The target is the bacterial small ribosomal subunit protein uS5.

Target sequence: MAKAGEEFIEKIIQISRVTKVTKGGKKLRFAALVVVGDGKGKVGFGLGKAPEVPDAIRKAIDKAKKTMIQIPIVKGTIPHSIKVKFGASSLLLKPAPAGTGVIAGGTVRAVMDAAGITDIVTKAIGSTNPHNLIKATFRALSQIQGLDYVARKRGKEVDEILARVRA

Starting binder sequence: EKLKGMSKEEREQIIKNMKNFGKYYRRRYKNGELTPERAKELFLEYSEVFLREMKPYLTPEEIKKILEEIEKGLKELEQ

Here is the predicted structure of the unmutated complex.
């Protein structure tokens, strides 16, 4: 939930050359894959295409802002481990204590940074194509259950829930 | 093989993209969308990614021109 005047974190994952085939021949275009977040748990990604790279980036940012998810960040990390598969690849995310930092490849790291996750351990197994890897990352993050949500549902304090998860 | 798949006109377009990129982030800074510090950070991050992706298609002289445009863009953002 961004407020007026609040600065978003933007990370550019990839800028690619794209050939657009038309009846008039081939035209050079660019694709930009961008991650945008508020550093407070809200993060999205977008792919934009245009003849000019700045326009591709603007389109990608616009799309990212429209498709943001909210991640329940607890003490700079995620509440629990999660593993997802996408095609022949797997992505594992594990909580980490303060001071660990973000242990991730460039694509996953960009998502964590934009989301405001400061401590996490990640592992990508198999294909690391940036577009597929970012989709897997968002799939994993979307599946994380919030400890505050669980606590509200059960009427328990967050700290009690955390003690049970760590056991 | 370093020039494979990209015409001279396409390479010139790449260089032109770099020339205008500092202006894009300066406009975003002046419109209140970004702080000056954030605009500089984004420009550098973009420049690194763009150069890495385009470098295989460019001659050493063209790469030097892009580095010069990056320096110019940084100075414009520090103004």
């Amino acid at each position: 939930m961004a407020k007026a005047g609040e600065e978003f974190i933007e990370k550019i994952i990839q800028i690619s050359r794209v050939t657009k085939v038309t009846k008039g021949g081939k035209k050079l275009r660019f694709a930009a894959l961008v991650v945008v977040g508020d550093g407070k748990g809200k993060v999205g990604f977008g792919l934009g295409k245009a003849p000019e790279v700045p326009d591709a980036i603007r389109k990608a940012i616009d799309k990212a802002k429209k498709t943001m998810i909210q991640i329940p960040i607890v003490k700079g990390t995620i509440p629990h481990s999660i593993k997802v598969k996408f095609g022949a690849s797997s992505l594992l995310l594990k909580p980490a204590p303060a001071g660990t930092g973000v242990i991730a490849g460039g694509t996953v790291r960009a998502v964590m940074d934009a989301a405001g996750i400061t401590d996490i351990v990640t592992k990508a197994i198999g294909s690391t194509n940036p577009h597929n890897l970012i989709k897997a990352t968002f799939r994993a993050l979307s599946q994380i259950q919030g400890l505050d949500y669980v606590a509200r549902k059960r009427g328990k304090e967050v700290d009690e829930i955390l003690a049970r998860v760590r056991a | 093989e370093k020039l494979k798949g990209m015409s001279k006109e396409e390479r010139e377009q790449i260089i032109k993209n770099m020339k205008n990129f500092g202006k894009y982030y300066r406009r975003r800074y002046k419109n209140g969308e970004l702080t000056p510090e954030r605009a500089k950070e984004l420009f550098l991050e973009y420049s690194e990614v763009f150069l890495r992706e385009m470098k295989p298609y460019l001659t050493p002289e063209e790469i030097k021109k892009i580095l010069e445009e990056i320096e110019k863009g940084l100075k414009e953002l520090e103004q």

Every structure here is a computer model, and whether a replacement strengthens, weakens or maintains binding is predicted rather than measured.

Q: What does Y24W do in the binder's first helix?

A: The variant is expected to be a weaker binder. Tyr24 rests against the target's Pro54, but the tryptophan version cannot be placed reliably, so its contacts are unknown. The larger ring may fit poorly here.

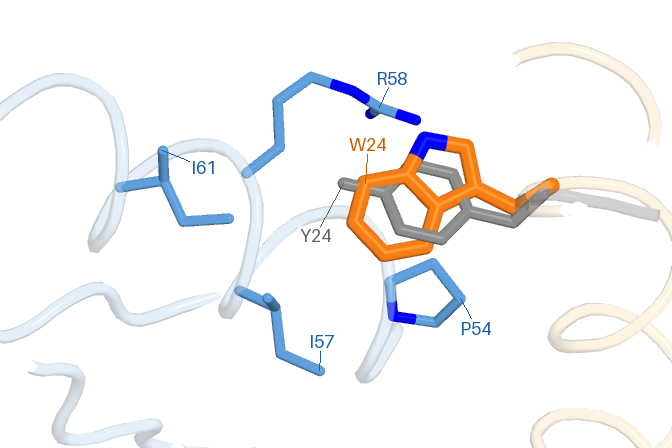
Y24W near the target's Pro54, Ile57, Arg58 and Ile61, with the old side chain gray, the new one orange and target residues blue. Only one of the repeated predictions is pictured each time, with dashes for its possible hydrogen bonds; the text goes by what most predictions agree on, which may be fewer bonds.

Q: And N20K, one turn earlier?

A: It comes out far ahead in the prediction and becomes the parent sequence. Asn20 has no lasting contact with the target. The longer, positive lysine lies along the target's Glu52 and Pro54 and forms a salt bridge with Glu52, a likely source of the gain. The binder's Tyr24 also reaches the target's Ile57.

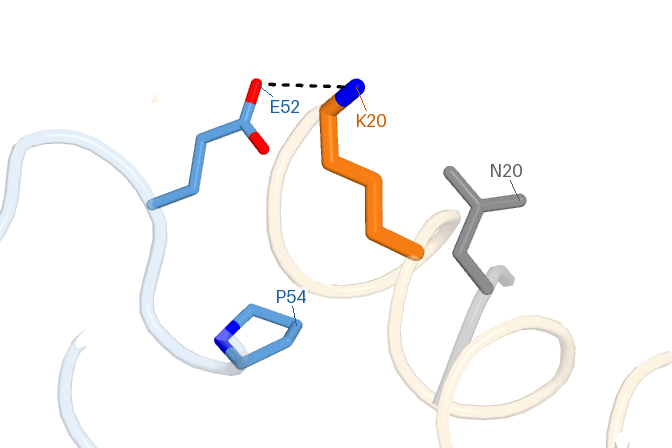
N20K with the target's Glu52 and Pro54.

Q: How does L42Y fare in the second helix?

A: Predicted binding is about level, so Leu42 stays. Both side chains touch the target's Glu10, and tyrosine adds a hydrogen bond to its backbone. However, the binder's Tyr46 loses its hydrogen bond to that glutamate, and Tyr24 leaves the target's Ile57, perhaps cancelling the benefit.

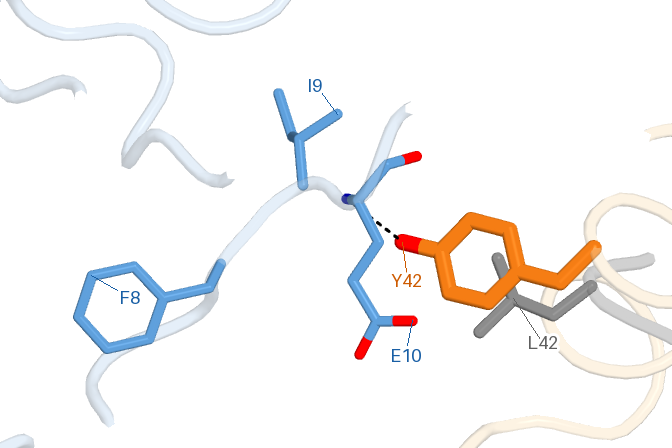
L42Y with the target's Phe8, Ile9 and Glu10.

Q: What about M6Y/Y46M/F50L/E53I, in an early loop and the second helix?

A: This step falls far behind in the prediction and is discarded. The binder shifts, with position 6 moving from the target's Arg17 to Leu28 and Phe30. Met46 lacks tyrosine's hydrogen bond to the target's Glu10 and its contact with Ile57. Leu50 gives up the target's Ile15 and Phe30, while Ile53 still meets Ile15. The binder's Asn17 also loses its hydrogen bond to the target's Val53 backbone. No single replacement can be blamed.

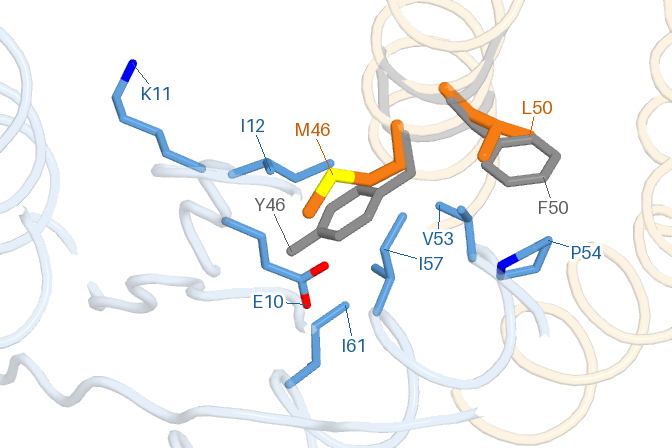
Y46M/F50L near the target's Glu10, Ile12, Val53 and Ile57, with the old binder laid onto the new pose.

Q: What happens with K20Y?

A: A weaker binder is expected, and Lys20 remains. Tyrosine still covers the target's Glu52 and Pro54 but cannot form the salt bridge. Compared with both asparagine and tyrosine, lysine's advantage seems to be its charge.

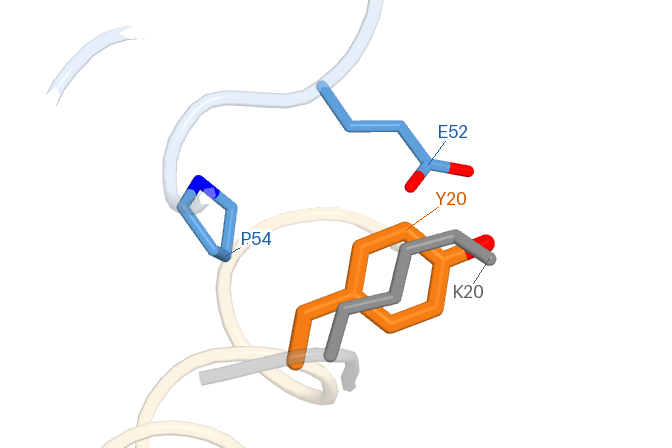
K20Y with the target's Glu52 and Pro54.

Q: Where does E9V/E37S/V49A/M54F, spread over the first two helices, leave the design?

A: It comes out ahead in the prediction, giving a new parent sequence. Positions 9 and 37 have no consistent target contact before or after. The small Ala49 keeps the target's Ile12 and Ile15 but releases Gln14. Position 54 stays beside the target's Phe30, now with a ring of its own, and exchanges Ser16 for Arg17. The binder's Ile14 and Tyr46 gain the target's Leu28 and Val34, respectively. A closer fit against these strands is plausible, though the credit cannot be divided.

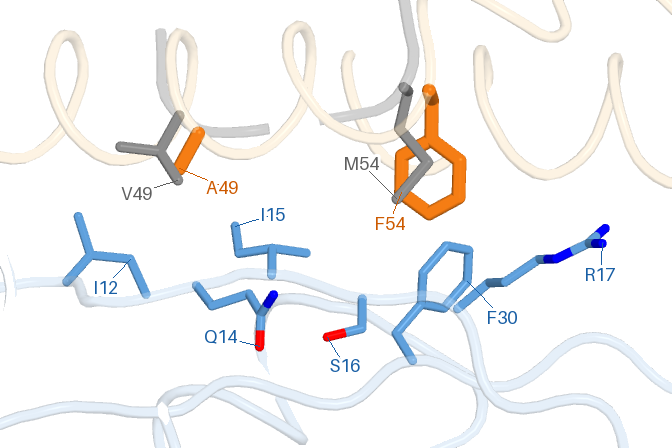
M54F/V49A with the target's Ile12, Ile15, Arg17 and Phe30.

Q: What follows from N17Q/F21L in the first helix?

A: The pair is expected to make a stronger binder and joins the parent sequence. Gln17 keeps asparagine's contacts with the target's Phe30 and Val53, including the hydrogen bond to the Val53 backbone, and extends to Glu52. Leu21 only grazes the target's Val53 and Pro54, where phenylalanine sat firmly, while the binder's Ile14 gains the target's Phe30. A longer amide and a smaller neighbour may seat the helix better, but neither is tested alone.

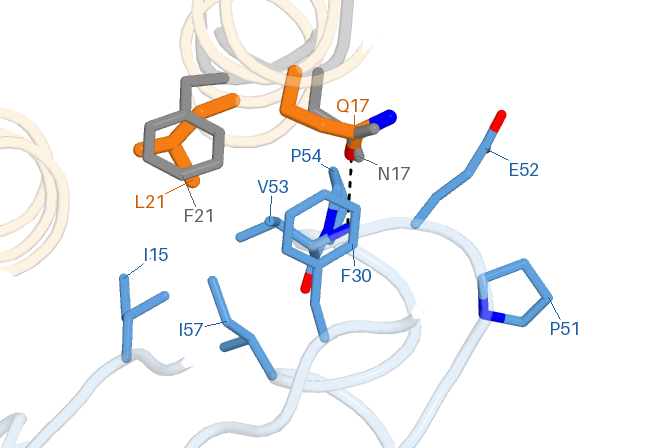
N17Q/F21L with the target's Phe30, Glu52, Val53 and Pro54.

Q: What does E45D do in the second helix?

A: The prediction hardly moves, and Glu45 is retained. Glutamate merely brushes the target's Glu10, Lys11 and Ile12, and the shorter aspartate brushes only Ile12. A salt bridge appears between the binder's Glu10 and the target's Arg17, without evident benefit.

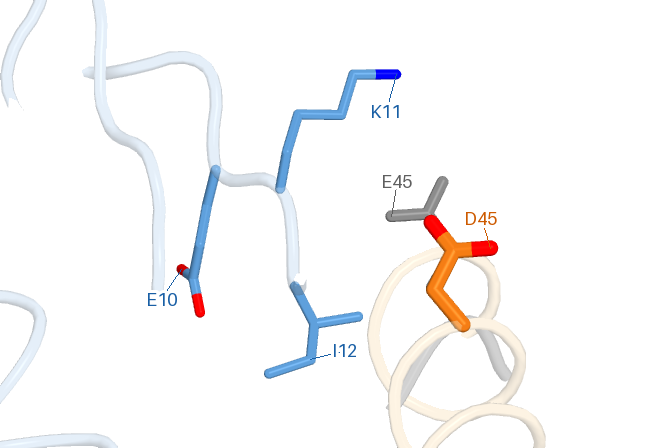
E45D with the target's Glu10, Lys11 and Ile12.

Q: And Y25H, in the first helix?

A: It is expected to bind about as well, leaving the parent sequence unchanged. Histidine gives up tyrosine's faint contact with the target's Glu10 and Ile57, and the binder's Tyr46 leaves the target's Val34. These contacts appear dispensable.

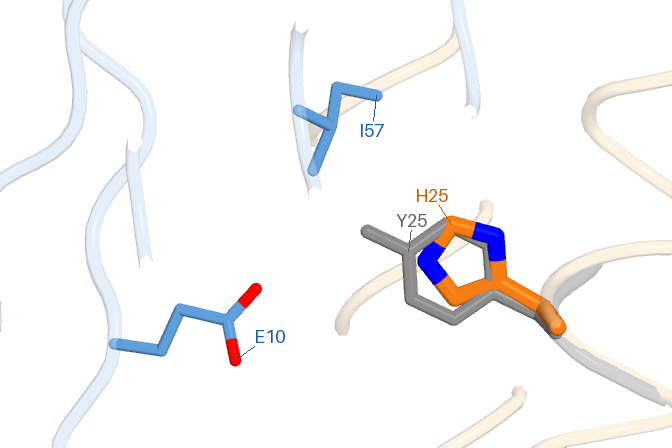
Y25H with the target's Glu10 and Ile57.

Q: How does Y24F/R28A/R38H/Y46M compare?

A: It is expected to be a much weaker binder and is set aside. Phe24 preserves contact with the target's Pro54 and Ile57. The other replacements strip polar bonds from the target's Glu10: the salt bridge from Arg28, the bond to its backbone from Arg38 and the hydrogen bond from Tyr46. Dismantling this network probably explains the loss, though the binder's Ala49 also leaves the target's Ile12 and Ile15.

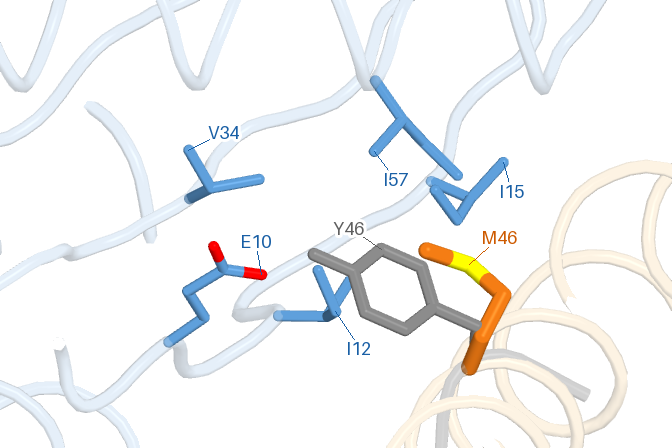
Y46M with the target's Glu10, Ile12, Ile15, Val34 and Ile57.

Q: What comes of Q13K in the first helix?

A: It finishes roughly even in the prediction and is not adopted. Glutamine skims the target's Leu28, whereas lysine lies against it and hydrogen bonds to the backbones of Leu28 and Pro51. The added contacts do not explain the flat result.

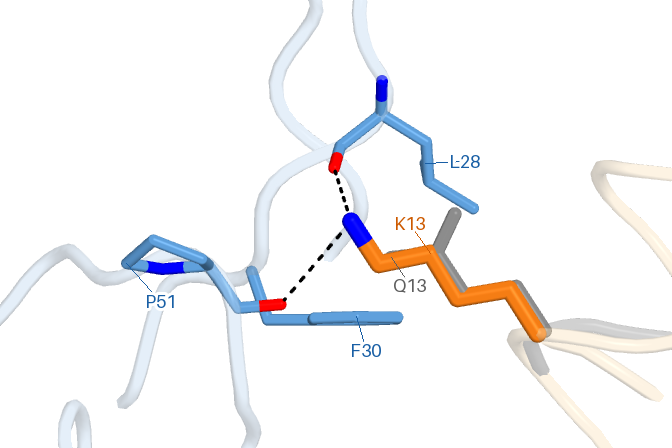
Q13K with the target's Leu28, Phe30 and Pro51.

Q: What about E10I/R28M/A49M/F54S, across the first two helices?

A: The prediction puts this step far behind, so it is dropped. Ile10 settles against the target's Leu28, and Met49 keeps the target's Ile12 and Ile15. But Met28 cannot form arginine's salt bridge with the target's Glu10, and the small, polar Ser54 abandons the target's Arg17 and Phe30. Either loss could matter, as could the binder's Glu53 leaving the target's Ile15 and Ser16.

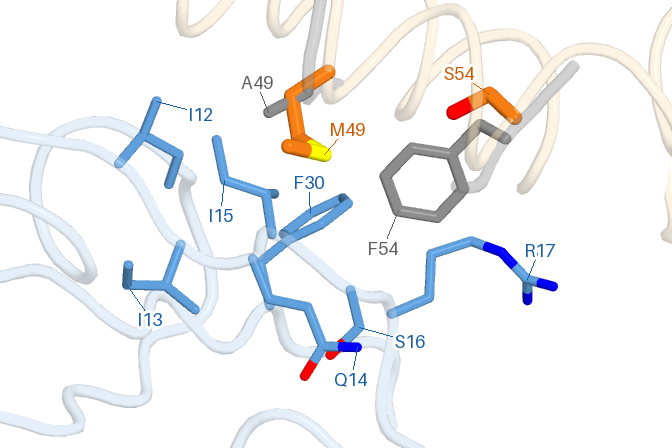
A49M/F54S with the target's Ile12, Ile15, Arg17 and Phe30.

Q: How does Q13K/E62D fare, with its added replacement in the third helix?

A: Expected binding is essentially unchanged, and neither replacement is kept. Lys13 again meets the target's Leu28 and bonds to its backbone. Neither acid at position 62 engages the target consistently.

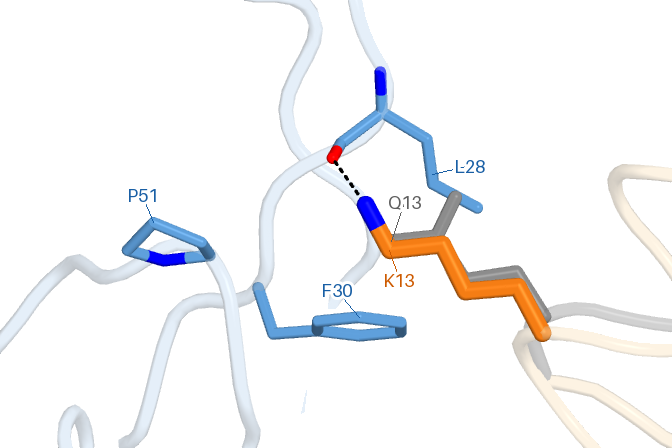
Q13K, from the Q13K/E62D variant, with the target's Leu28, Phe30 and Pro51.

Q: What does F50V do in the second helix?

A: The two versions roughly tie in the prediction, and Phe50 stays. Valine reaches the target's Ile15 and Val53 just as phenylalanine does, suggesting that this greasy patch does not require a ring.

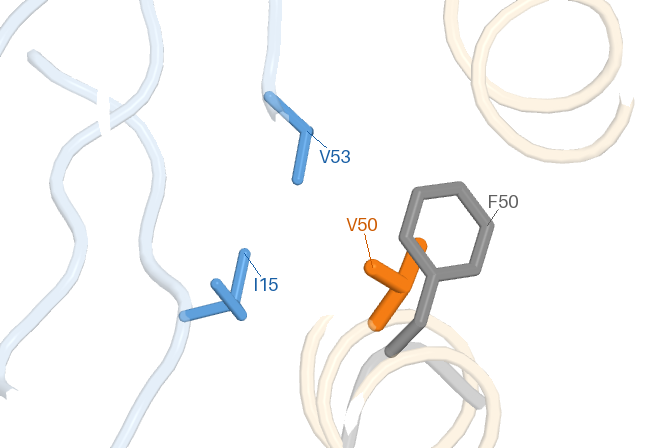
F50V with the target's Ile15 and Val53.

Q: And L42F/A49L/F50L/F54L, all in that helix?

A: A much weaker binder is expected, so the parent sequence stands. Phe42 only grazes the target's Glu10, and the binder's Tyr46 loses that glutamate altogether. Leu49 trades the target's Ile15 for Gln14, Leu50 loses the target's Val53, and Leu54 loses the target's Phe30. All the replacements are hydrophobic, so shape is the likely problem, though no culprit is isolated.

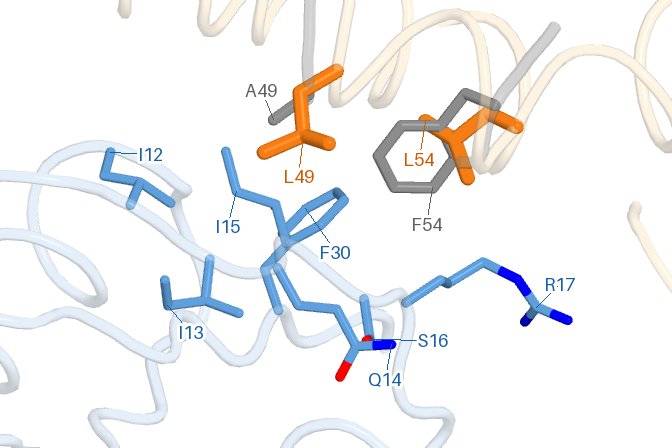
A49L/F54L with the target's Ile12, Gln14, Ile15, Arg17 and Phe30.

The best design carries E9V/N17Q/N20K/F21L/E37S/V49A/M54F. It comes out far ahead of the start in the prediction, with a confidently modelled interface.

Final binder sequence: EKLKGMSKVEREQIIKQMKKLGKYYRRRYKNGELTPSRAKELFLEYSEAFLREFKPYLTPEEIKKILEEIEKGLKELEQ

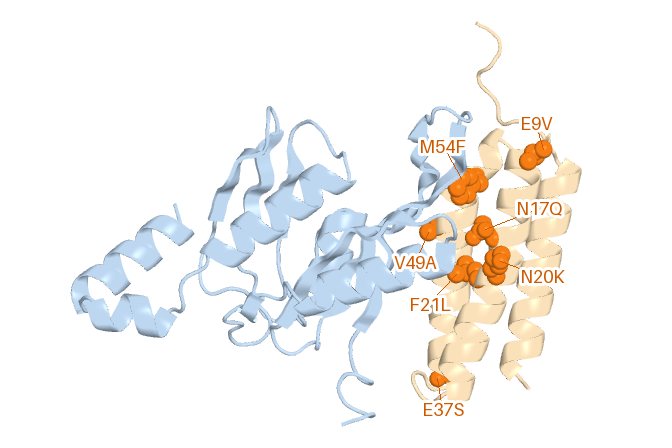
The final complex, with the target pale blue, the binder pale orange and side chains that differ from the start as orange spheres.

Against this target, the predictions most clearly favor a positive side chain at binder position 20, pairing with the target's Glu52. They also favor keeping Arg28, Arg38 and Tyr46 as polar partners for the target's Glu10, although that evidence comes from combined replacements.

Between these charged sites, the favored design covers a largely hydrophobic surface. The binder's Tyr24 meets the target's Pro54 and Ile57, a small Ala49 meets Ile12 and Ile15, and an aromatic Phe54 meets Arg17 and Phe30. Position 50 takes phenylalanine or valine against the target's Ile15 and Val53, and an amide at position 17 bonds to the Val53 backbone.

The predictions argue against tryptophan at binder position 24, an uncharged residue at 20, and combinations that strip the partners of the target's Glu10 or pull position 54 away from the target's Phe30. Extra hydrogen bonds from positions 13 and 42 bring no predicted advantage.